Binder design against Culicoides CSON015017

A glutamine projects from a helix of the target, the Culicoides protein CSON015017, and all three helices of a 69-residue starting minibinder reach toward it. Every structure and binding effect here is predicted from computer-generated interfaces, not measured.

Target sequence: MKVFLLILIVGLTSAEYKIKNFNDLMLYHDECGTENNTPADALAKYKKQKYEANDASYCHIYCLSKKIGVFDDESGILVNNWVQQVVEANHKTVDEIKPIIEKCATDIAQFKENKCLWAFKGFMCTRQAGYEVIERKVKGKKY

Starting binder: MSVDEQIDQLEDQLKAVQHALNAGKISTAEYKQKLRELKAQLEELLKQADAEQADEIEAIIYFLMHFLQ

The two are predicted to dock like this:
Amino acid sequence: MKVFLLILIVGLTSAEYKIKNFNDLMLYHDECGTENNTPADALAKYKKQKYEANDASYCHIYCLSKKIGVFDDESGILVNNWVQQVVEANHKTVDEIKPIIEKCATDIAQFKENKCLWAFKGFMCTRQAGYEVIERKVKGKKY
Amino acid sequence: MSVDEQIDQLEDQLKAVQHALNAGKISTAEYKQKLRELKAQLEELLKQADAEQADEIEAIIYFLMHFLQ
Repeated sequence: MKVFLLILIVGLTSAEYKIKNFNDLMLYHDECGTENNTPADALAKYKKQKYEANDASYCHIYCLSKKIGVFDDESGILVNNWVQQVVEANHKTVDEIKPIIEKCATDIAQFKENKCLWAFKGFMCTRQAGYEVIERKVKGKKY
Repeated sequence: MSVDEQIDQLEDQLKAVQHALNAGKISTAEYKQKLRELKAQLEELLKQADAEQADEIEAIIYFLMHFLQ
């Protein structure tokens, strides 16, 4: 074996993205609610995807998207990670989803200076294309 | 038709309207008018909904309101 080669292979795969599920999302909702001092009634609405057109909603989505690992302050949409989440949530293929997410990343670039709105526009662009970012509920369970 | 089936039908109609906009088949004004019509239908359906169905319908209404402003 080449120890040097194994180190290179491990280094190339060390950034492997892990898909987040509905239970992860609920944990992140609570964490983001705490971080942003979100009132309990607003947080209950966010958990049910009831987002108003206001800064609180935008910053909640911004916090969620960073915890999910699909958005950061430098790049905005992390296209490969965002694509993997959408592919999983909607039972689609990378080939179907990637062009849509790349277009969303381009279309929202104008919002870069407002990180909360920037993340929210990415979320809404994906939803307007007809796709959920994370599966809303585990099949066979009601919330 | 059940409430759940009507929700699914209205979601399908929303997807069709969004696709028509993206394909250039309808104008932005036409898109918004169709969204207002869908919103009215969702609000009427809400009167028949149980608590979980109401949450589902309301989430759709919150979503489409972002494109009516």

That glutamine is target Gln128. Its helix also carries Phe120, Met124 and Arg127, beside a stretch running from Lys48 to Ala53. All replacements are in the binder, and each design is built from and compared with the current lead, initially the starting binder.

How would you describe the impact of p.His66Val with p.Phe67Met on binding?

Prediction: Positive, most likely, and both are carried forward. On binder helix 3, His66 hydrogen-bonds to the target Tyr51 backbone and touches Ala53. Val66 trades these contacts for Glu52 while staying against Phe120 and Met124, a greasy patch that plausibly suits it. Met67 keeps the phenylalanine's contacts with target Met124 and Gln128. Elsewhere, binder Gln18 gains a hydrogen bond to the Gln128 backbone.

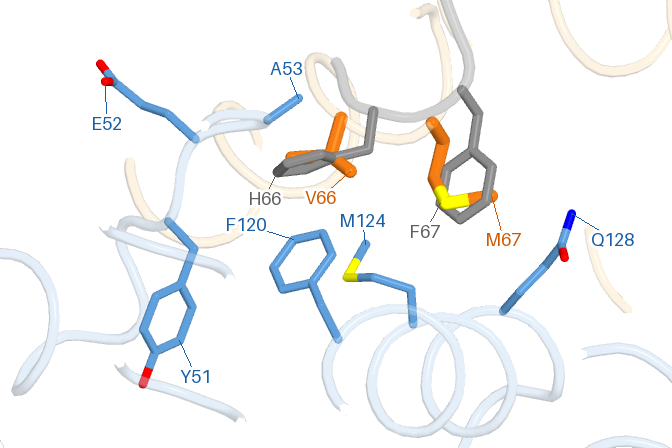
Replacements p.His66Val and p.Phe67Met near target Tyr51, Phe120, Met124 and Gln128, with old side chains gray, new ones orange and target residues blue. These views use one predicted model apiece and draw its polar contacts as dashes; the text follows the consensus of the predictions, so the two can differ.

What would you expect p.Glu11Lys with p.Met67Phe to do to binding strength, if anything?

Prediction: Probably nothing, so the current lead stays. Position 11, on helix 1, has no lasting target contact with either charge. Phe67 covers target Met124 and Gln128 as methionine does, suggesting that either hydrophobic side chain serves here.

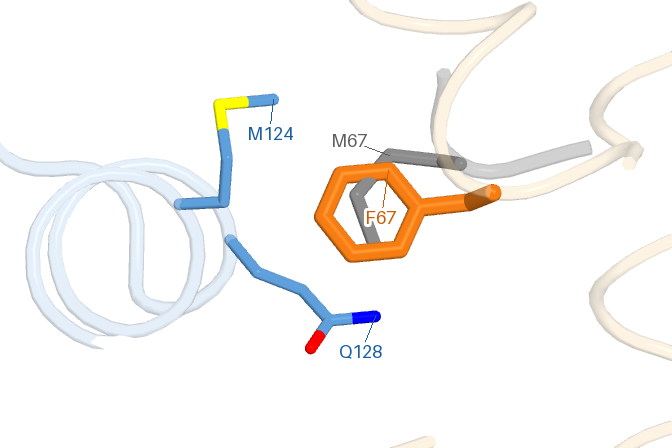
Replacement p.Met67Phe beside target Met124 and Gln128.

How do p.Gln18Asn, p.Leu21Lys and p.Leu64Ile together change affinity?

Prediction: They probably raise it, and this design becomes the current lead. On helix 1, the shorter Asn18 still rests against target Gln128 but loses the backbone hydrogen bond. Position 21 only grazes Gln128 before and after, and position 64 stays off the interface. Binder Phe63 gains contact with Gln128, which may help, but no single replacement can be credited.

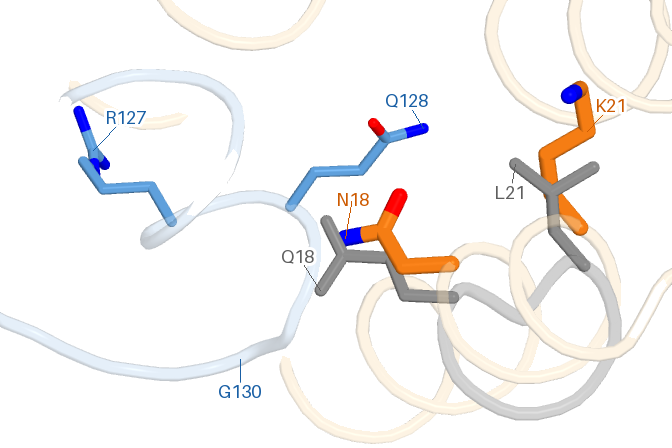
Replacements p.Gln18Asn and p.Leu21Lys near target Arg127, Gln128 and Gly130.

How does the p.Thr28Ser and p.Gln69Asp variant compare with the current lead in affinity?

Prediction: It matches closely, and neither replacement is kept. Position 28, on helix 2, makes no persistent target contact either way. At the binder's tip, Asp69 touches target Ala53 as glutamine does, and that small, neutral partner offers the new charge nothing to pair with.

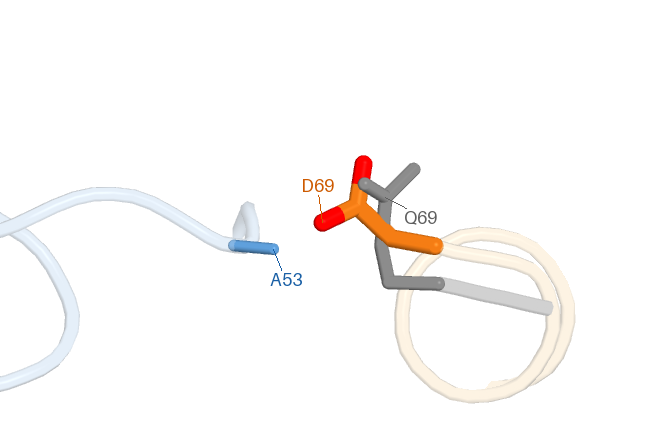
Replacement p.Gln69Asp beside target Ala53.

How would you describe the impact of p.Asp55Trp with p.Phe63Asp?

Prediction: Strongly negative, most likely, so both are dropped. On helix 3, Asp55 forms salt bridges with target Lys48 and Lys50. Trp55 gives these up, instead touching Phe22, Lys48, Arg136 and Val138 and hydrogen-bonding to the Lys48 backbone. Asp63 pairs with target Arg127 but loses the ring's packing against Met124, Arg127 and Gln128. The new contacts apparently cannot repay the old.

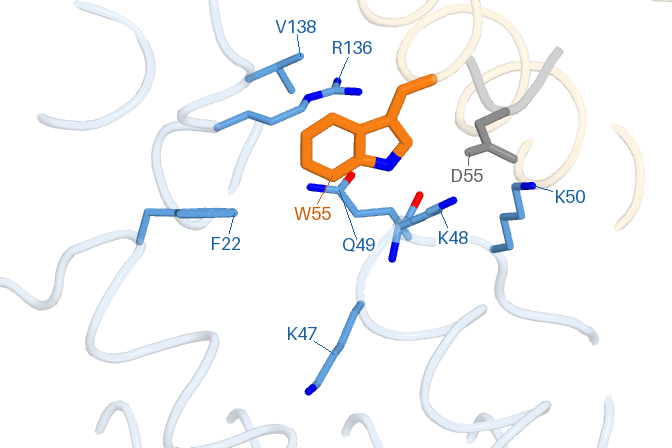
Replacement p.Asp55Trp among target Phe22, Lys48, Lys50, Arg136 and Val138.

What would you expect p.Glu11Arg with p.Ala59Leu to do to binding strength?

Prediction: Probably weaken it greatly, and the design is set aside with no reliable bound arrangement. In the current lead, Glu11 forms a salt bridge with target Lys142, which arginine could repel. Ala59, on helix 3, just brushes target Lys48, Gln49 and Lys50, where leucine may lack room. Both explanations are conjecture.

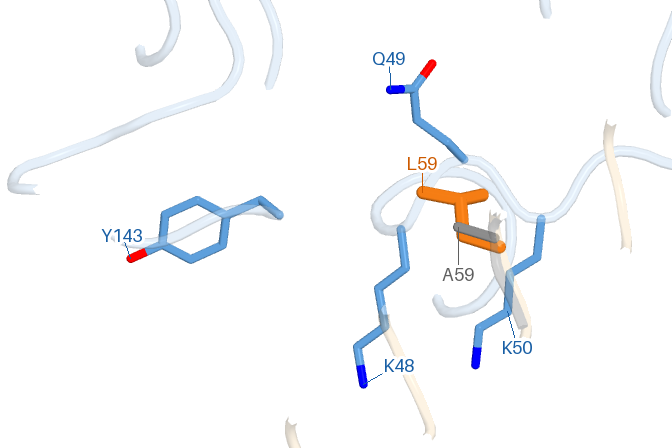
Replacement p.Ala59Leu, overlaid on the current lead's pose, near target Lys48, Gln49 and Lys50.

How do p.Asp8Trp, p.Tyr62Glu and p.Val66Ile together change affinity?

Prediction: They probably lower it sharply, and none is kept. Trp8, on helix 1, reaches target Gly140 and Lys141, where aspartate has no steady partner. Ile66 adds target Tyr51 and Ala53 to valine's contacts. On helix 3, however, Tyr62 lies against target Lys50 and Glu52, whereas Glu62 keeps Lys50 but puts a negative charge near Glu52. Repulsion and loss of the ring are plausible costs.

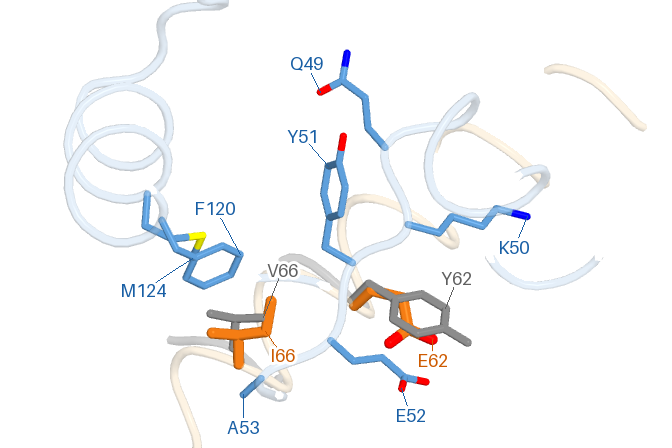
Replacements p.Val66Ile and p.Tyr62Glu near target Lys50, Glu52, Phe120 and Met124.

How does the p.Glu56Asp, p.Tyr62Lys and p.Phe63Gln variant compare with the current lead?

Prediction: It falls far short and is discarded, with no dependable placement on the target. Glu56, on helix 3, pairs with target Lys142, which the shorter aspartate might not reach. The other replacements remove the rings lying on target Lys50 and Glu52 and on Met124, Arg127 and Gln128. Flexible polar chains may be poor substitutes for those broad surfaces.

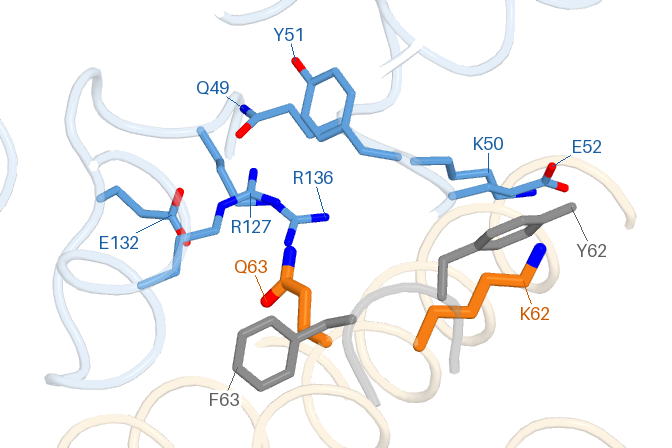
Replacements p.Phe63Gln and p.Tyr62Lys near target Lys50, Glu52 and Arg127.

How would you describe the impact of p.Glu56Lys with p.Tyr62Trp?

Prediction: Strongly negative, most likely, leaving the current lead in place. Lys56 loses glutamate's salt bridge and packing with target Lys142, while Trp62 keeps tyrosine's contacts with target Lys50 and Glu52. Charge reversal is the visible suspect, though the larger ring may also fit poorly.

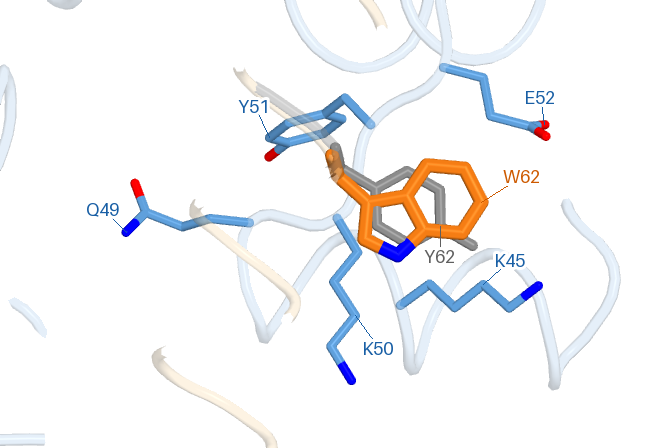
Replacement p.Tyr62Trp beside target Lys50 and Glu52.

What would you expect p.Asn18Gln with p.Met67Phe to do to binding strength?

Prediction: Probably weaken it, so neither is kept. Position 18 still touches target Gln128, and position 67 still touches Met124 and Gln128. Binder Tyr62 gains target Tyr51, while binder Phe63 loses Gln128. Since Phe67 appears in an earlier neutral design, suspicion leans toward the longer Gln18.

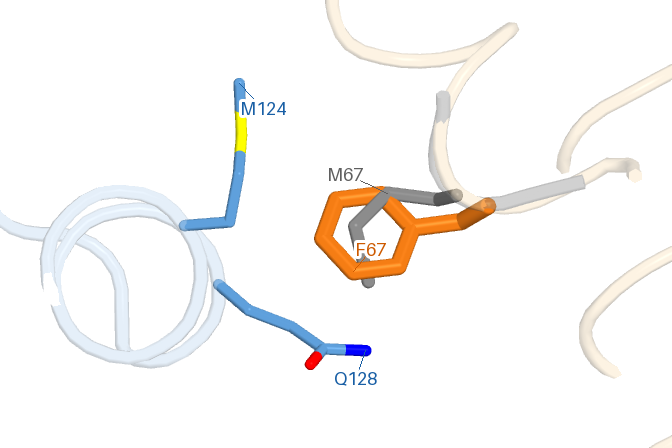
Replacement p.Met67Phe against target Met124 and Gln128.

How do p.Asn18His and p.Met67His together change affinity?

Prediction: They probably lower it greatly, and the design is dropped without a trustworthy bound pose. Asn18 and Met67 both lie against target Gln128, with Met67 also covering Met124. Histidine may be too bulky at 18 or too polar at 67, but no contacts are available to check this.

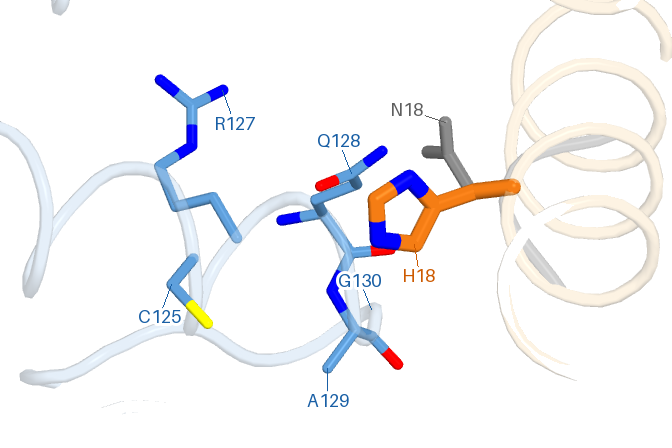
Replacement p.Asn18His, overlaid on the current lead's pose, near target Arg127, Gln128 and Ala129.

How does the p.Lys21Asp and p.Phe63Tyr variant compare with the current lead?

Prediction: It matches closely, so the current lead stays. Asp21 hydrogen-bonds to target Gln128, which lysine merely skims, and binder Asn22 gains contact there too. Tyr63 loses Gln128 but keeps target Met124 and Arg127. An aromatic ring seems to preserve the main packing, though gains and losses could be cancelling.

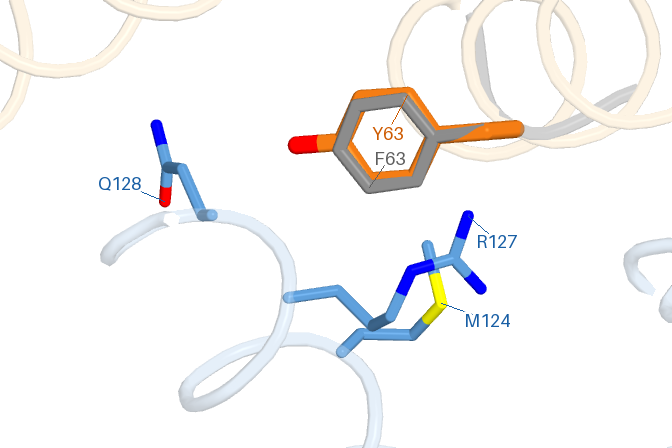
Replacement p.Phe63Tyr beside target Met124, Arg127 and Gln128.

How would you describe the impact of p.Tyr31Phe with p.Gln69Asp?

Prediction: Positive, most likely, and both enter the current lead. On helix 2, Tyr31 hydrogen-bonds to target Gln128, while Phe31, lacking the hydroxyl, scarcely reaches it. Asp69 keeps glutamine's contact with target Ala53, and binder Met67 loses Met124. The earlier neutral design containing Asp69 points tentatively to Phe31, but the contacts do not explain the gain.

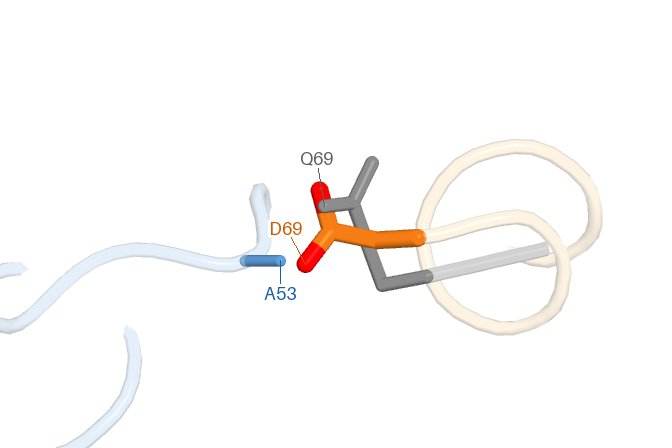
Replacement p.Gln69Asp next to target Ala53.

What would you expect p.Ala59Gln, p.Phe63Asp and p.Met67Leu to do to binding strength?

Prediction: Probably weaken it greatly, so all are discarded. Unlike the lightly touching alanine, Gln59 hydrogen-bonds to target Arg136 and the Lys48 backbone. Leu67 keeps methionine's contact with target Gln128. Asp63 touches target Met124 and pairs with Arg127, but loses the ring's packing on Arg127 and Gln128, and binder Asn22 loses its hydrogen bond to the Gln128 backbone. Again, a salt bridge seems a poor exchange for the ring.

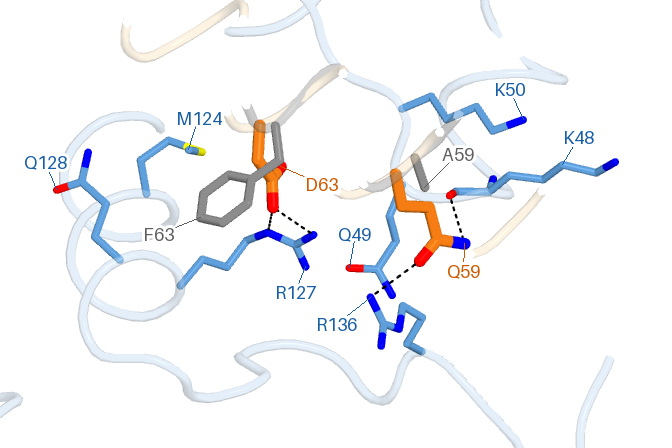
Replacements p.Ala59Gln and p.Phe63Asp among target Lys48, Met124, Arg127 and Arg136.

How do p.Glu11Asp and p.Phe31Ala together change affinity?

Prediction: They probably lower it, and neither is kept. Glu11 has no steady partner in the current lead, whereas Asp11 forms a salt bridge with target Arg136. Ala31 loses phenylalanine's faint contact with target Gln128, and the binder sits differently. The ring may help support the binder's own helices.

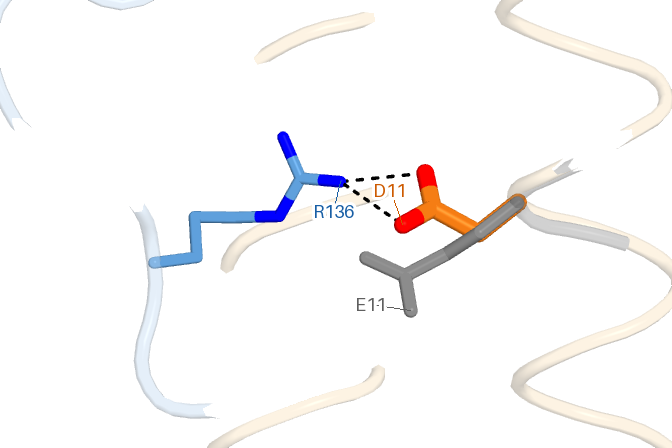
Replacement p.Glu11Asp near target Arg136, with the earlier binder overlaid on the new pose.

How does the p.Val66His and p.Met67Phe variant compare with the current lead?

Prediction: It falls short and is set aside. His66 regains target Ala53 and the hydrogen bond to the Tyr51 backbone but loses Glu52. Phe67 adds target Met124 to Gln128, while binder Asp69 loses Ala53. This agrees with the first design, suggesting that a compact hydrophobic side chain at 66 suits target Phe120 and Met124 better than a polar ring.

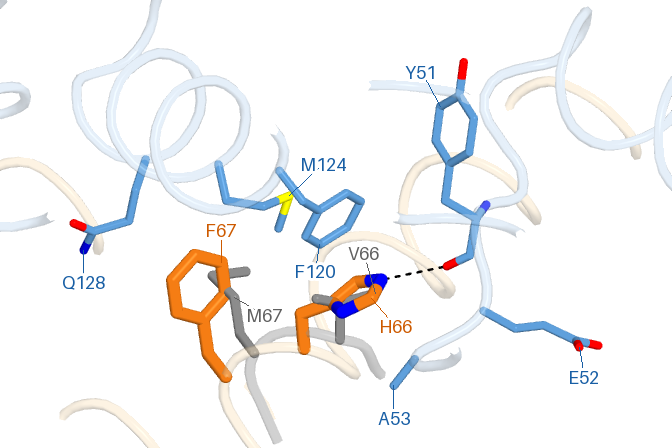
Replacements p.Val66His and p.Met67Phe near target Tyr51, Phe120, Met124 and Gln128.

How would you describe the impact of p.Asn18Gln with p.Asn22Val?

Prediction: Negative, most likely, so the current lead stays. Gln18 keeps asparagine's contact with target Gln128 and adds hydrogen bonds to the Arg127 and Gln128 backbones. Nearby on helix 1, Val22 cannot make asparagine's hydrogen bond to the Gln128 backbone and only grazes Gln128 and Ala129. Binder Phe63 again loses Gln128. These losses may outweigh the new bonds.

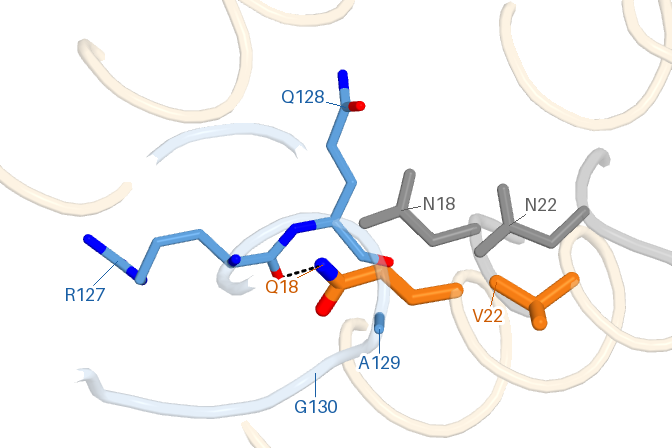
Replacements p.Asn18Gln and p.Asn22Val beside target Arg127, Gln128 and Ala129.

The best design overall carries p.Gln18Asn, p.Leu21Lys, p.Tyr31Phe, p.Leu64Ile, p.His66Val, p.Phe67Met and p.Gln69Asp. It is predicted to bind far better than the starting binder, with a confidently modelled interface.

Final binder: MSVDEQIDQLEDQLKAVNHAKNAGKISTAEFKQKLRELKAQLEELLKQADAEQADEIEAIIYFIMVMLD

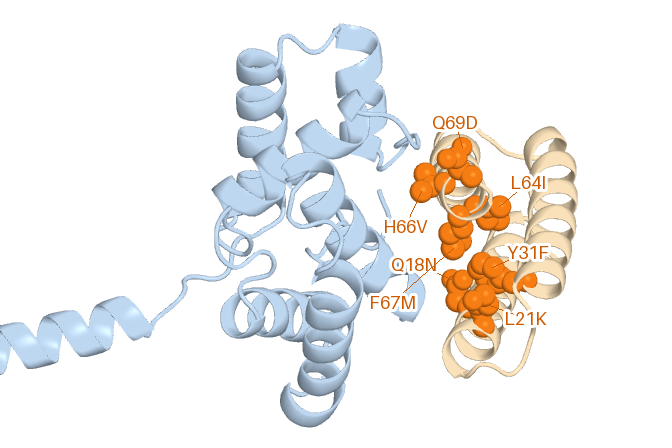
The whole final complex, with the target pale blue, the binder pale orange and side chains that differ from the start as orange spheres.

The predictions favor an interface carried mainly by binder helix 3: acidic Asp55 and Glu58 facing target Lys48 and Lys50, Tyr62 across Lys50 and Glu52, phenylalanine or tyrosine at 63 against Met124 and Arg127, compact Val66 on Phe120 and Met124, and hydrophobic Met67 by Gln128. They also favor short amides at binder positions 18 and 22 beside target Gln128, phenylalanine at 31, glutamate at 56 and a small residue at 59.

They disfavor charged or small polar substitutes for the rings at binder positions 62 and 63, loss of the acids facing target lysines, longer side chains at 18 and 59, and histidine at 66 or 67. Because the replacements come in groups, each preference is an inference, but added hydrogen bonds and salt bridges repeatedly fail to improve predicted binding when existing packing is lost.